Editing a minibinder against a HigA2-like helix-turn-helix protein

A phenylalanine near the N-terminus stands out in the binding site of this target, a HigA2-like helix-turn-helix domain-containing protein from Paraglaciecola. Its ring belongs to a hydrophobic patch, while other parts of the site offer acidic side chains and lysines.

Target sequence: MNLSYDNIFDAVSESPEQALLDKKCSDLMIEIHGMLDLKNAPIKTIVQALGLTPEQARKLAKGKTEKFSFYELQTFVERLSPCIK

Starting binder, 93 residues: SEFERYARRIERLAERIVEFGFLELAAVAQLAVRYTAKALERGDSRRAERILEIAYEYARDFYRRNRREPGSGTVRELVEVLAEALESVRRSQ

Folding the sequences together gives this model.
Amino acid sequence: MNLSYDNIFDAVSESPEQALLDKKCSDLMIEIHGMLDLKNAPIKTIVQALGLTPEQARKLAKGKTEKFSFYELQTFVERLSPCIK
Amino acid sequence: SEFERYARRIERLAERIVEFGFLELAAVAQLAVRYTAKALERGDSRRAERILEIAYEYARDFYRRNRREPGSGTVRELVEVLAEALESVRRSQ
Repeated sequence: MNLSYDNIFDAVSESPEQALLDKKCSDLMIEIHGMLDLKNAPIKTIVQALGLTPEQARKLAKGKTEKFSFYELQTFVERLSPCIK
Repeated sequence: SEFERYARRIERLAERIVEFGFLELAAVAQLAVRYTAKALERGDSRRAERILEIAYEYARDFYRRNRREPGSGTVRELVEVLAEALESVRRSQ
């Protein structure tokens, strides 16, 4: 690892602004997976909990962070708020 | 293209890495693929090389810290594919 980076996304992203966004999206995906146990949840459960299409639910379960905007990921966290720790 | 083949392999490994709970590593790998592809599309092979080098080093260091964990074999495969992709970009310069 390049030890000069506090955030690995700084090293790969196109700008400091994009790096912060990429990090926030990664952190939101981690939070969502912790709230729903997405690797074990049936796709129907994800669809119903978040109001997603089945395709969006599959992408979320697979951790496809880059397929969602920051706003979308933040909305998912808000919809799961009773489960937030 | 040759990178597209590596990109598909890296993306499939990232999906399995998510199953083991290594979500930040999976995100780094996915973004490395995206940003490398963008760099190559614009002819910036030096940027593509740098992105792959950083992703490789990150994945390698992750493997070293986690070599006793379930899923470490998949992480090792990711390290190997990133190294191959990096060498491929270097040869094409």

All structures and binding effects here are model predictions, and experiments might show something different.

At the start, the binder's helix 2 lay across that phenylalanine, target F9, reaching target I30 and H33 at one end and target E14 at the other. Helix 1 met target K62 and K64, and helix 3 covered target I8, A11 and V12. Each mutant was made from the best design so far and compared with it. Edited residues always belong to the binder.

1. L23→Q + R42→N changed both ends of helix 2, where L23 rested on target I30 and H33 and R42 formed a salt bridge with target E14. Predicted binding was reduced, and the starting design stayed. No reliable complex emerged. Losing either the hydrophobic contact or the charge pair could have been responsible.

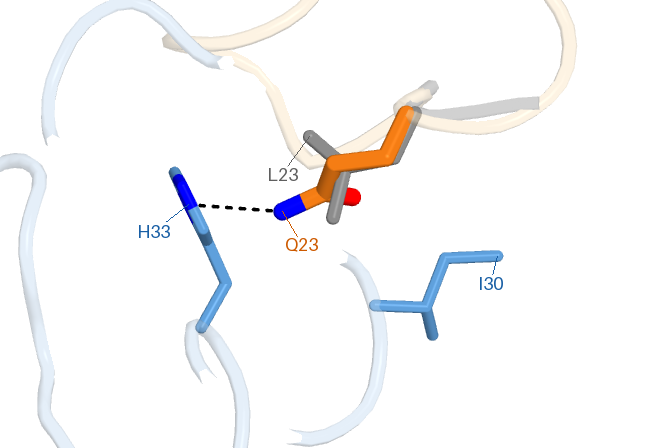
L23→Q beside target I30 and H33, with the old side chain gray, the new one orange and target residues blue. Only one of the repeated predictions is pictured each time, with dashes for its possible hydrogen bonds; the description keeps to bonds found in a majority of the models.

2. L23→F + E57→D enlarged the leucine touching target I30 and H33 and shortened a helix 3 glutamate that grazed target M1. The pair was computed to be unfavorable. F23 kept the leucine's partners, D57 had no lasting contact, and binder E24 left target F9. A rigid ring may have fitted less well, though its effect was not isolated.

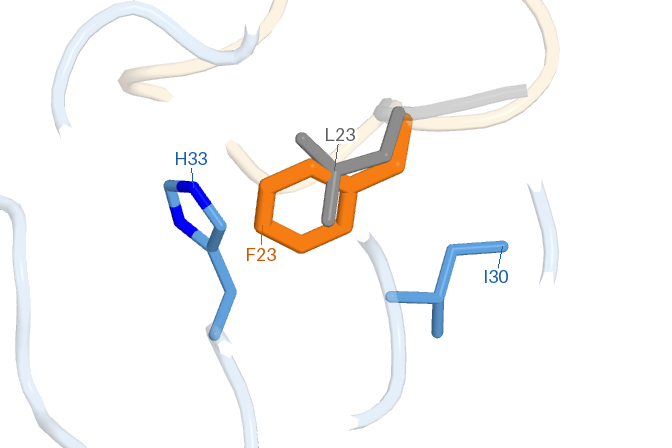
L23→F with target I30 and H33.

3. In V18→I + L23→K + K38→E, the helix 1 valine had touched target K62 and G63, the leucine target I30 and H33, and the helix 2 lysine target E14. Predicted binding was greatly reduced. The binder could not be placed with confidence, plausibly because one charge now faced a hydrophobic patch and another had turned a salt bridge into repulsion.

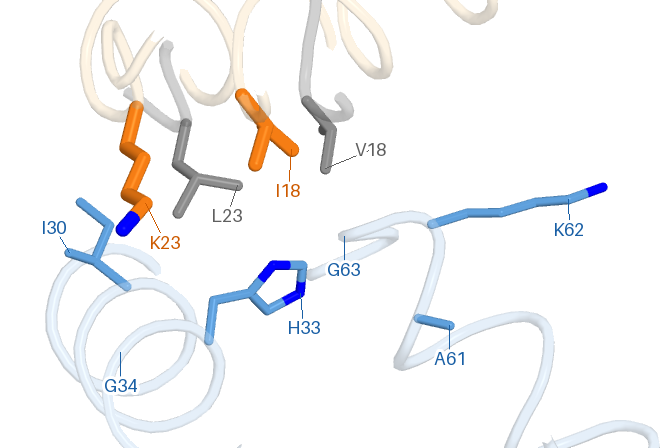
V18→I + L23→K with target I30, H33, G34, A61, K62 and G63.

4. Q30→R + Y35→N + K38→M altered helix 2. Q30 had hydrogen-bonded to the target's G63 backbone, Y35 had covered target V12 to E14 and bonded to target D22, and K38 had paired with target E14. Predicted binding was essentially unchanged, and the edits were not kept. R30 bonded to the backbone of target K62 and G63, N35 to that of target V12, and M38 leaned on target E14. These contacts may have offset the lost ring and salt bridges.

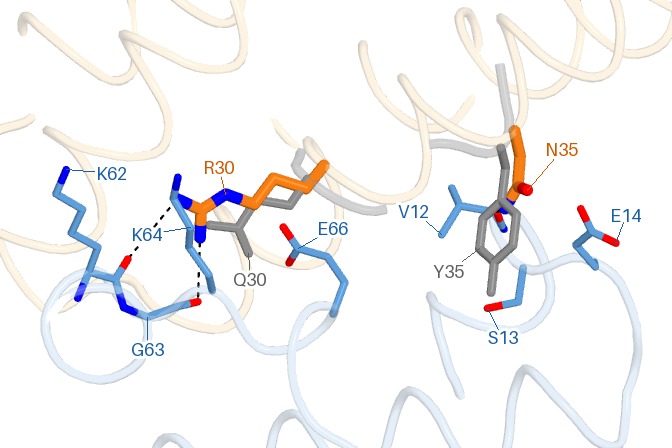
Q30→R + Y35→N with target V12 to E14, K62 to K64, and E66.

5. L23→M + R60→Q replaced the leucine on target I30 and H33 and a helix 3 arginine that brushed target M1. The mutant was computed to be about neutral and was set aside. M23 held the same partners, while Q60 made no stable contact. Flexible, nonpolar methionine seemed a reasonable substitute for leucine.

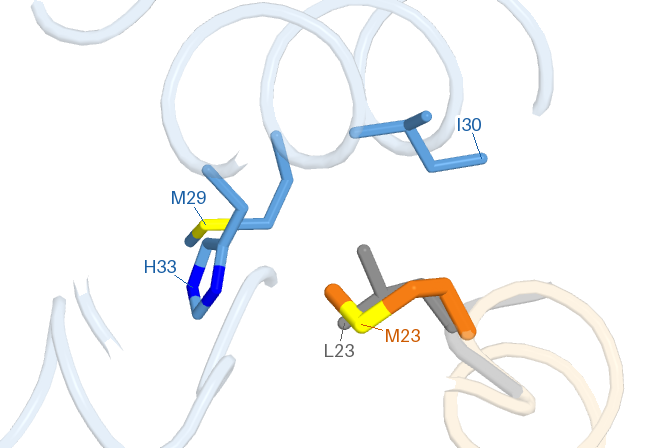
L23→M with target M29, I30 and H33.

6. V28→E + R34→L + E57→Q changed a helix 2 valine seated on target I8 and F9, plus residues that skimmed target E66 and M1, respectively. Predicted binding stayed about level, so the starting design remained. E28 kept the valine's partners, L34 had no regular partner, and Q57 settled on target M1. Glutamate's methylene groups perhaps supplied some of valine's packing.

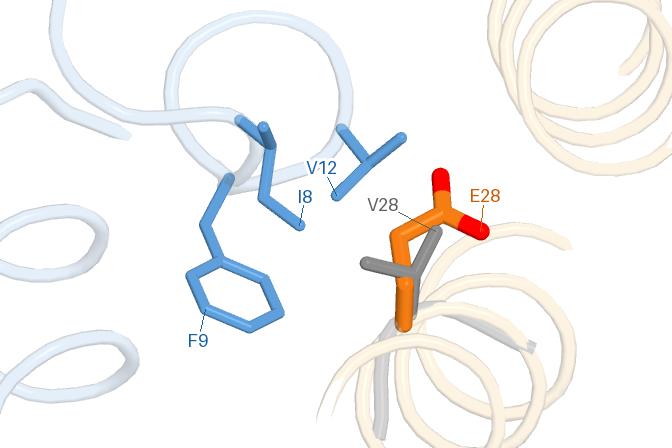
V28→E with target I8, F9 and V12.

7. E15→W + E57→M + D61→Y replaced acidic residues. On helix 1, E15 had lain against target K62 and formed a salt bridge with target K64; on helix 3, E57 had grazed target M1 and D61 had no stable contact. The edits were predicted to impair binding. No dependable pose was found, and the loss of an acid facing the target's lysines was a possible cause.

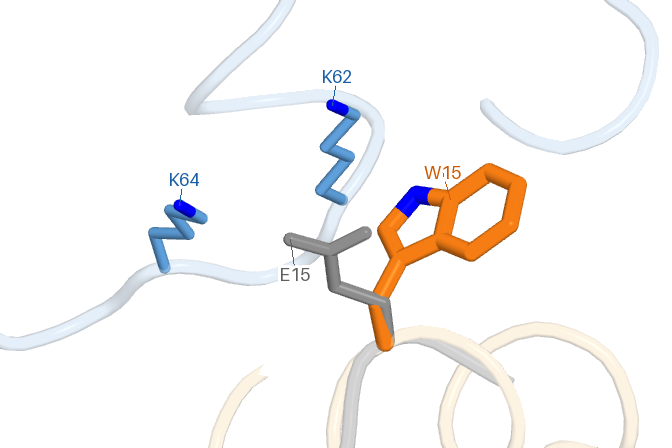
E15→W with target K62 and K64.

8. R47→W + R65→K edited helix 3, where R47 hydrogen-bonded to the backbone of target V12 and S13 and R65 had no regular partner. This was computed to be unfavorable. W47 only skimmed the target, K65 stayed free, and binder I51 lost target V12. Tryptophan probably could not match arginine's reach toward neighboring backbone carbonyls.

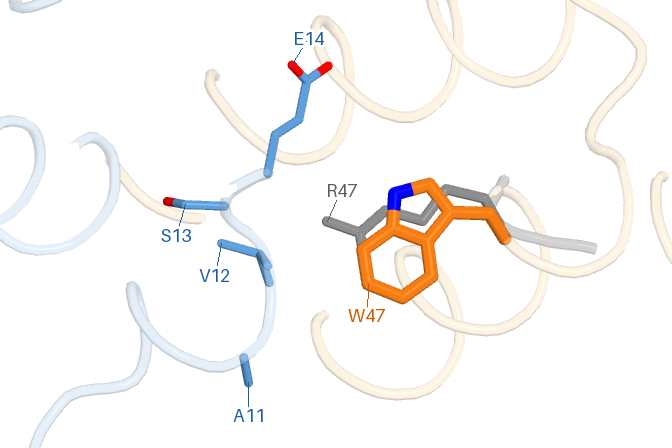
R47→W with target A11, V12, S13 and E14.

9. E15→Q + A27→P + Y35→L changed the acid paired with target K64, a helix 2 alanine on target F9, and the tyrosine bonded to target D22. Predicted binding was reduced. The binder's placement became uncertain, and each edit offered an explanation: glutamine lacks the charge, proline disrupts helices, and leucine's side chain cannot hydrogen-bond.

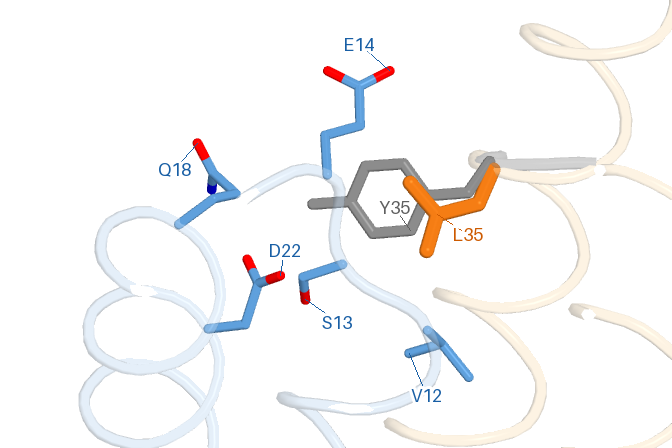
Y35→L laid onto the earlier design's pose, with target V12, S13, E14, Q18 and D22.

10. E15→L + R65→M replaced the glutamate beside target K62 and K64 and an arginine with no lasting contact. The mutant was predicted to impair binding. Again there was no reliable complex. Since only E15 had been at the interface, the result pointed more directly to the value of its salt bridge.

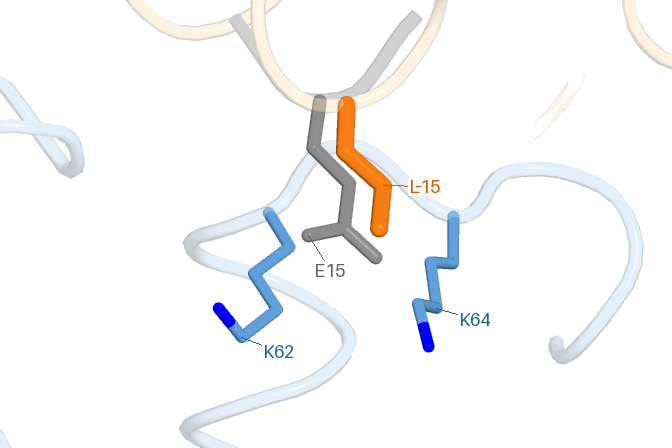
E15→L with target K62 and K64.

11. Y35→S + E57→I removed the ring over target V12 to E14 and the acid near target M1. Predicted binding was roughly unchanged, and neither edit was retained. S35 bonded to the target's V12 backbone, I57 rested on target M1, and binder L31 gained target V12. As with asparagine, a small polar residue at position 35 may have compensated through a backbone hydrogen bond.

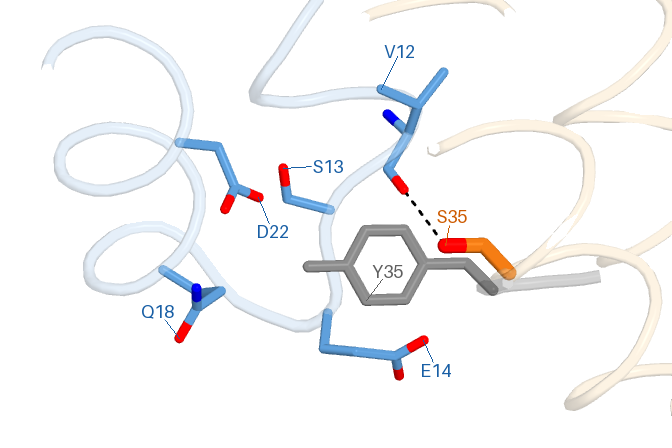
Y35→S with target V12, S13, E14, Q18 and D22.

12. K38→R + I54→A exchanged the lysine paired with target E14 and trimmed a helix 3 isoleucine lying on target A11 and V12. Predicted binding was greatly improved, making this the best design so far. R38 kept the salt bridge and also packed against target E14, A54 met target Y5, and binder L31 reached target E66. Less bulk may have let helix 3 settle differently, although arginine could equally have contributed.

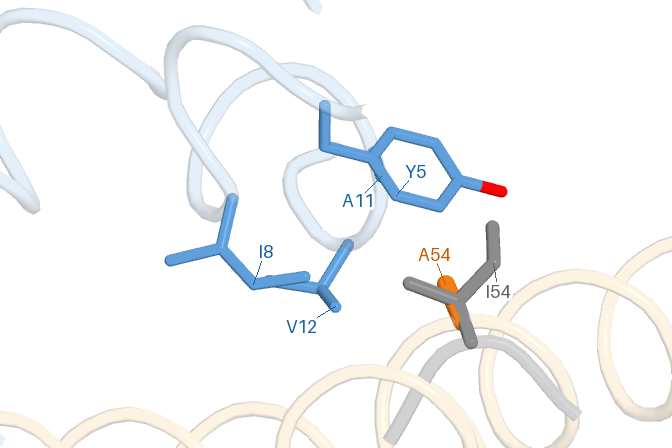
I54→A with target Y5, I8, A11 and V12.

13. L23→E + R34→S changed the leucine on target I30 and H33 and a helix 2 arginine that now touched target E66 and bonded to its backbone. The combination was computed to be unfavorable. E23 kept its neighbors and added a hydrogen bond to target H33, while S34 lost contact. That bond apparently did not repay the lost arginine, the charge placed by a hydrophobic surface, or both.

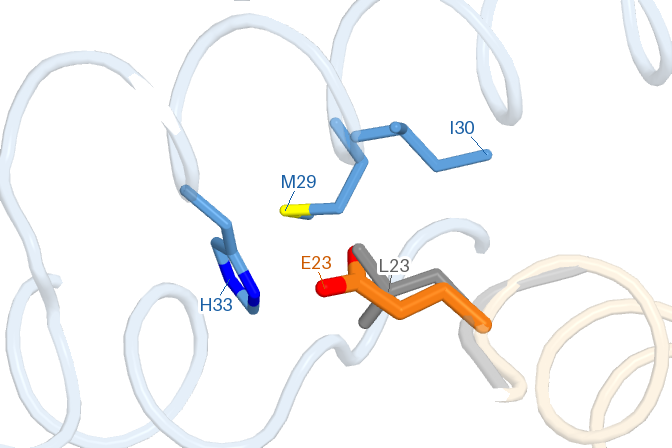
L23→E with target M29, I30 and H33.

14. V18→Y + Y35→D enlarged the valine against target K62 and G63 and replaced the tyrosine bonded to target D22. These edits were predicted to impair binding severely. No trustworthy pose remained. Y18 may have been too bulky, and D35, unlike serine or asparagine, would have put a negative charge near target E14 and D22.

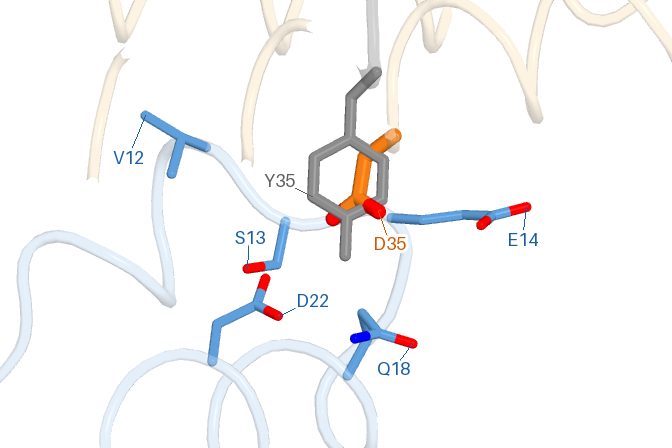
Y35→D with target V12, S13, E14, Q18 and D22.

15. E11→L + E41→A + G73→R altered residues on helices 1, 2 and 4, none in regular contact with the target. The mutant was computed to be favorable and became the best design so far. The new side chains made no lasting contacts either, but binder R34 gained a salt bridge with target E66, and binder R47 gained bonds to the backbone of target A11 and V12. Direct contacts did not explain the result; a more positive binder may have suited the site's acidic residues.

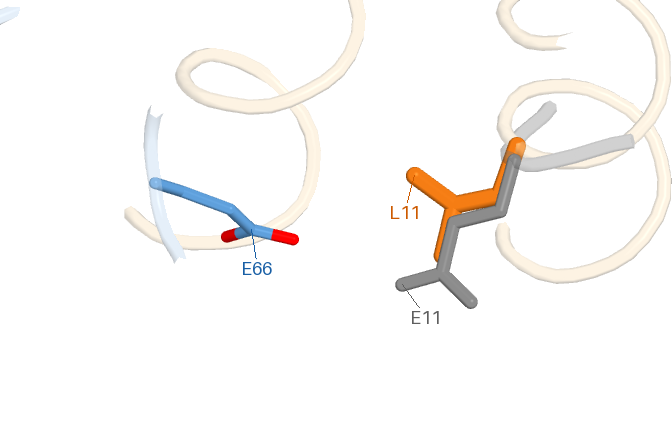
E11→L with target E66.

16. In R38→I + E57→Q + Y58→D, R38 had paired with target E14, E57 had by now hydrogen-bonded to target S4, and its helix 3 neighbor Y58 had rested on target Y5 and I8. Predicted binding was sharply reduced. I38 hardly reached target E14, Q57 lost contact, and D58 kept only target I8. Losing a salt bridge together with much of the hold on the target's N-terminal loop was the likely cause.

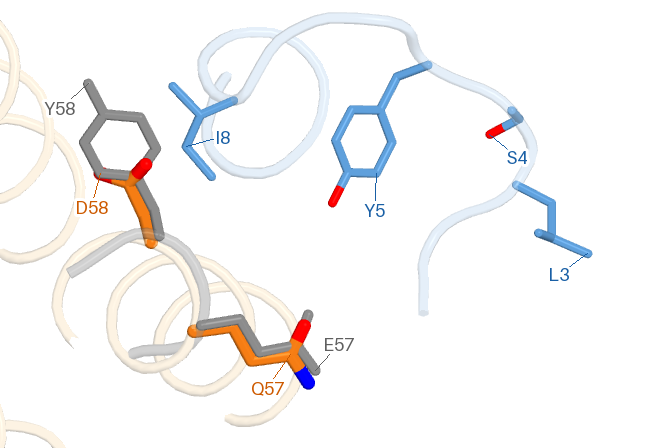
Y58→D + E57→Q with target L3, S4, Y5 and I8.

17. L11→Y + L23→R + R34→K replaced a leucine without stable contacts, the leucine on target I30 and H33, and the arginine bridged to target E66. The set was computed to be strongly unfavorable. Y11 and K34 merely brushed target E66, while R23 kept the leucine's partners. A charge on the hydrophobic patch and lysine's shorter reach may both have been costly.

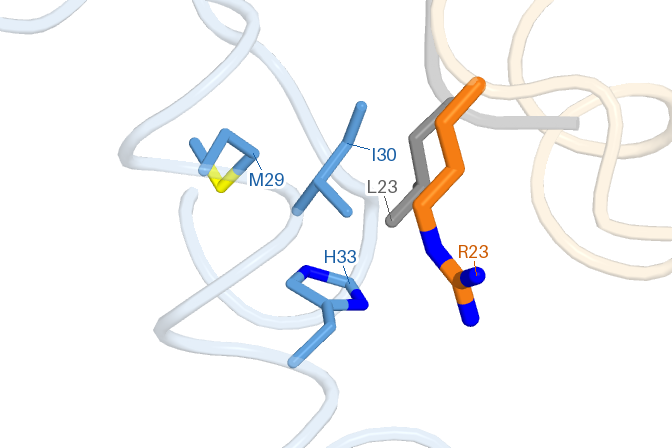
L23→R with target M29, I30 and H33.

18. A27→L + Y56→H enlarged a helix 2 alanine that now only grazed target S26 and T65, and changed a helix 3 tyrosine with no regular contact. The pair was predicted to improve binding and was kept. L27 nestled against target S26, M29, I30 and T65, while H56 stayed off the interface. Binder L23 also gained target M29, and binder Y35 bonded to target Q18. Leucine probably filled space that alanine had left empty, though it was not tested alone.

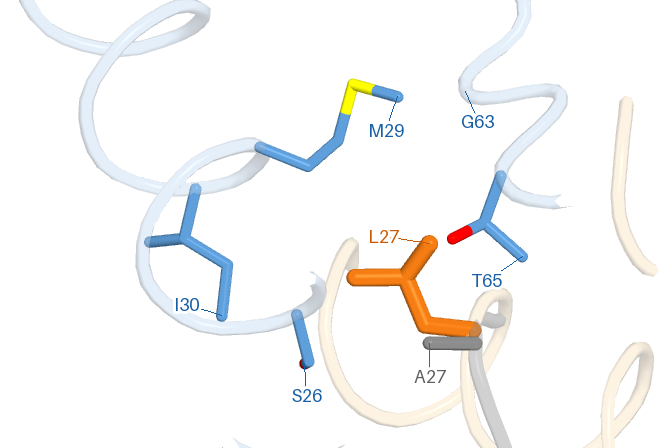
A27→L with target S26, M29, I30, G63 and T65.

The best design overall was mutant 18, which carried E11→L + A27→L + K38→R + E41→A + I54→A + Y56→H + G73→R. Its predicted binding was greatly improved over the start.

Final sequence: SEFERYARRILRLAERIVEFGFLELALVAQLAVRYTARALARGDSRRAERILEAAHEYARDFYRRNRREPGSRTVRELVEVLAEALESVRRSQ

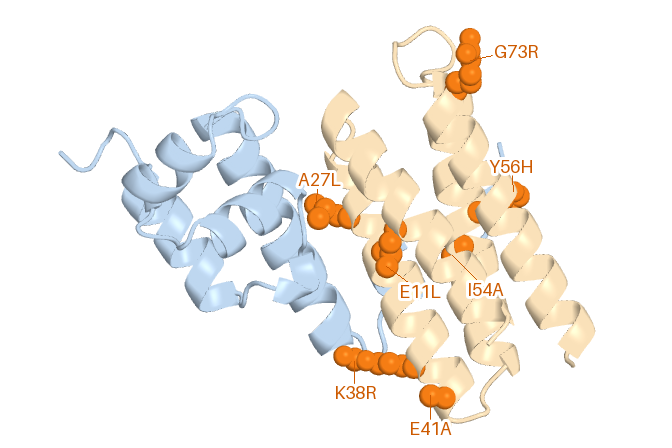
The final complex, with the target pale blue, the binder pale orange and side chains that differ from the start as orange spheres.

The predictions favored a nonpolar face on binder helix 2, with L23 and L27 on target M29 and I30, and V28 and L31 on target I8 and F9. Around it they favored complementary charges: binder E15 by target K64, R34 by target E66, and R38 and R42 by target E14. Position 35 accepted neutral hydrogen-bonding residues, whether tyrosine, serine or asparagine. On helix 3, the favored arrangement had R47 bonded to the target's backbone, a small residue at 54, and E57 and Y58 against the target's N-terminal loop.

Because edits came in groups, these preferences remain inferences. The predictions argued against polar, charged or aromatic residues at binder position 23, removing the acid at 15, and placing acids at 35, 38 or 58. They also disfavored mutants with large rings at 18 or 47, or with proline inside helix 2.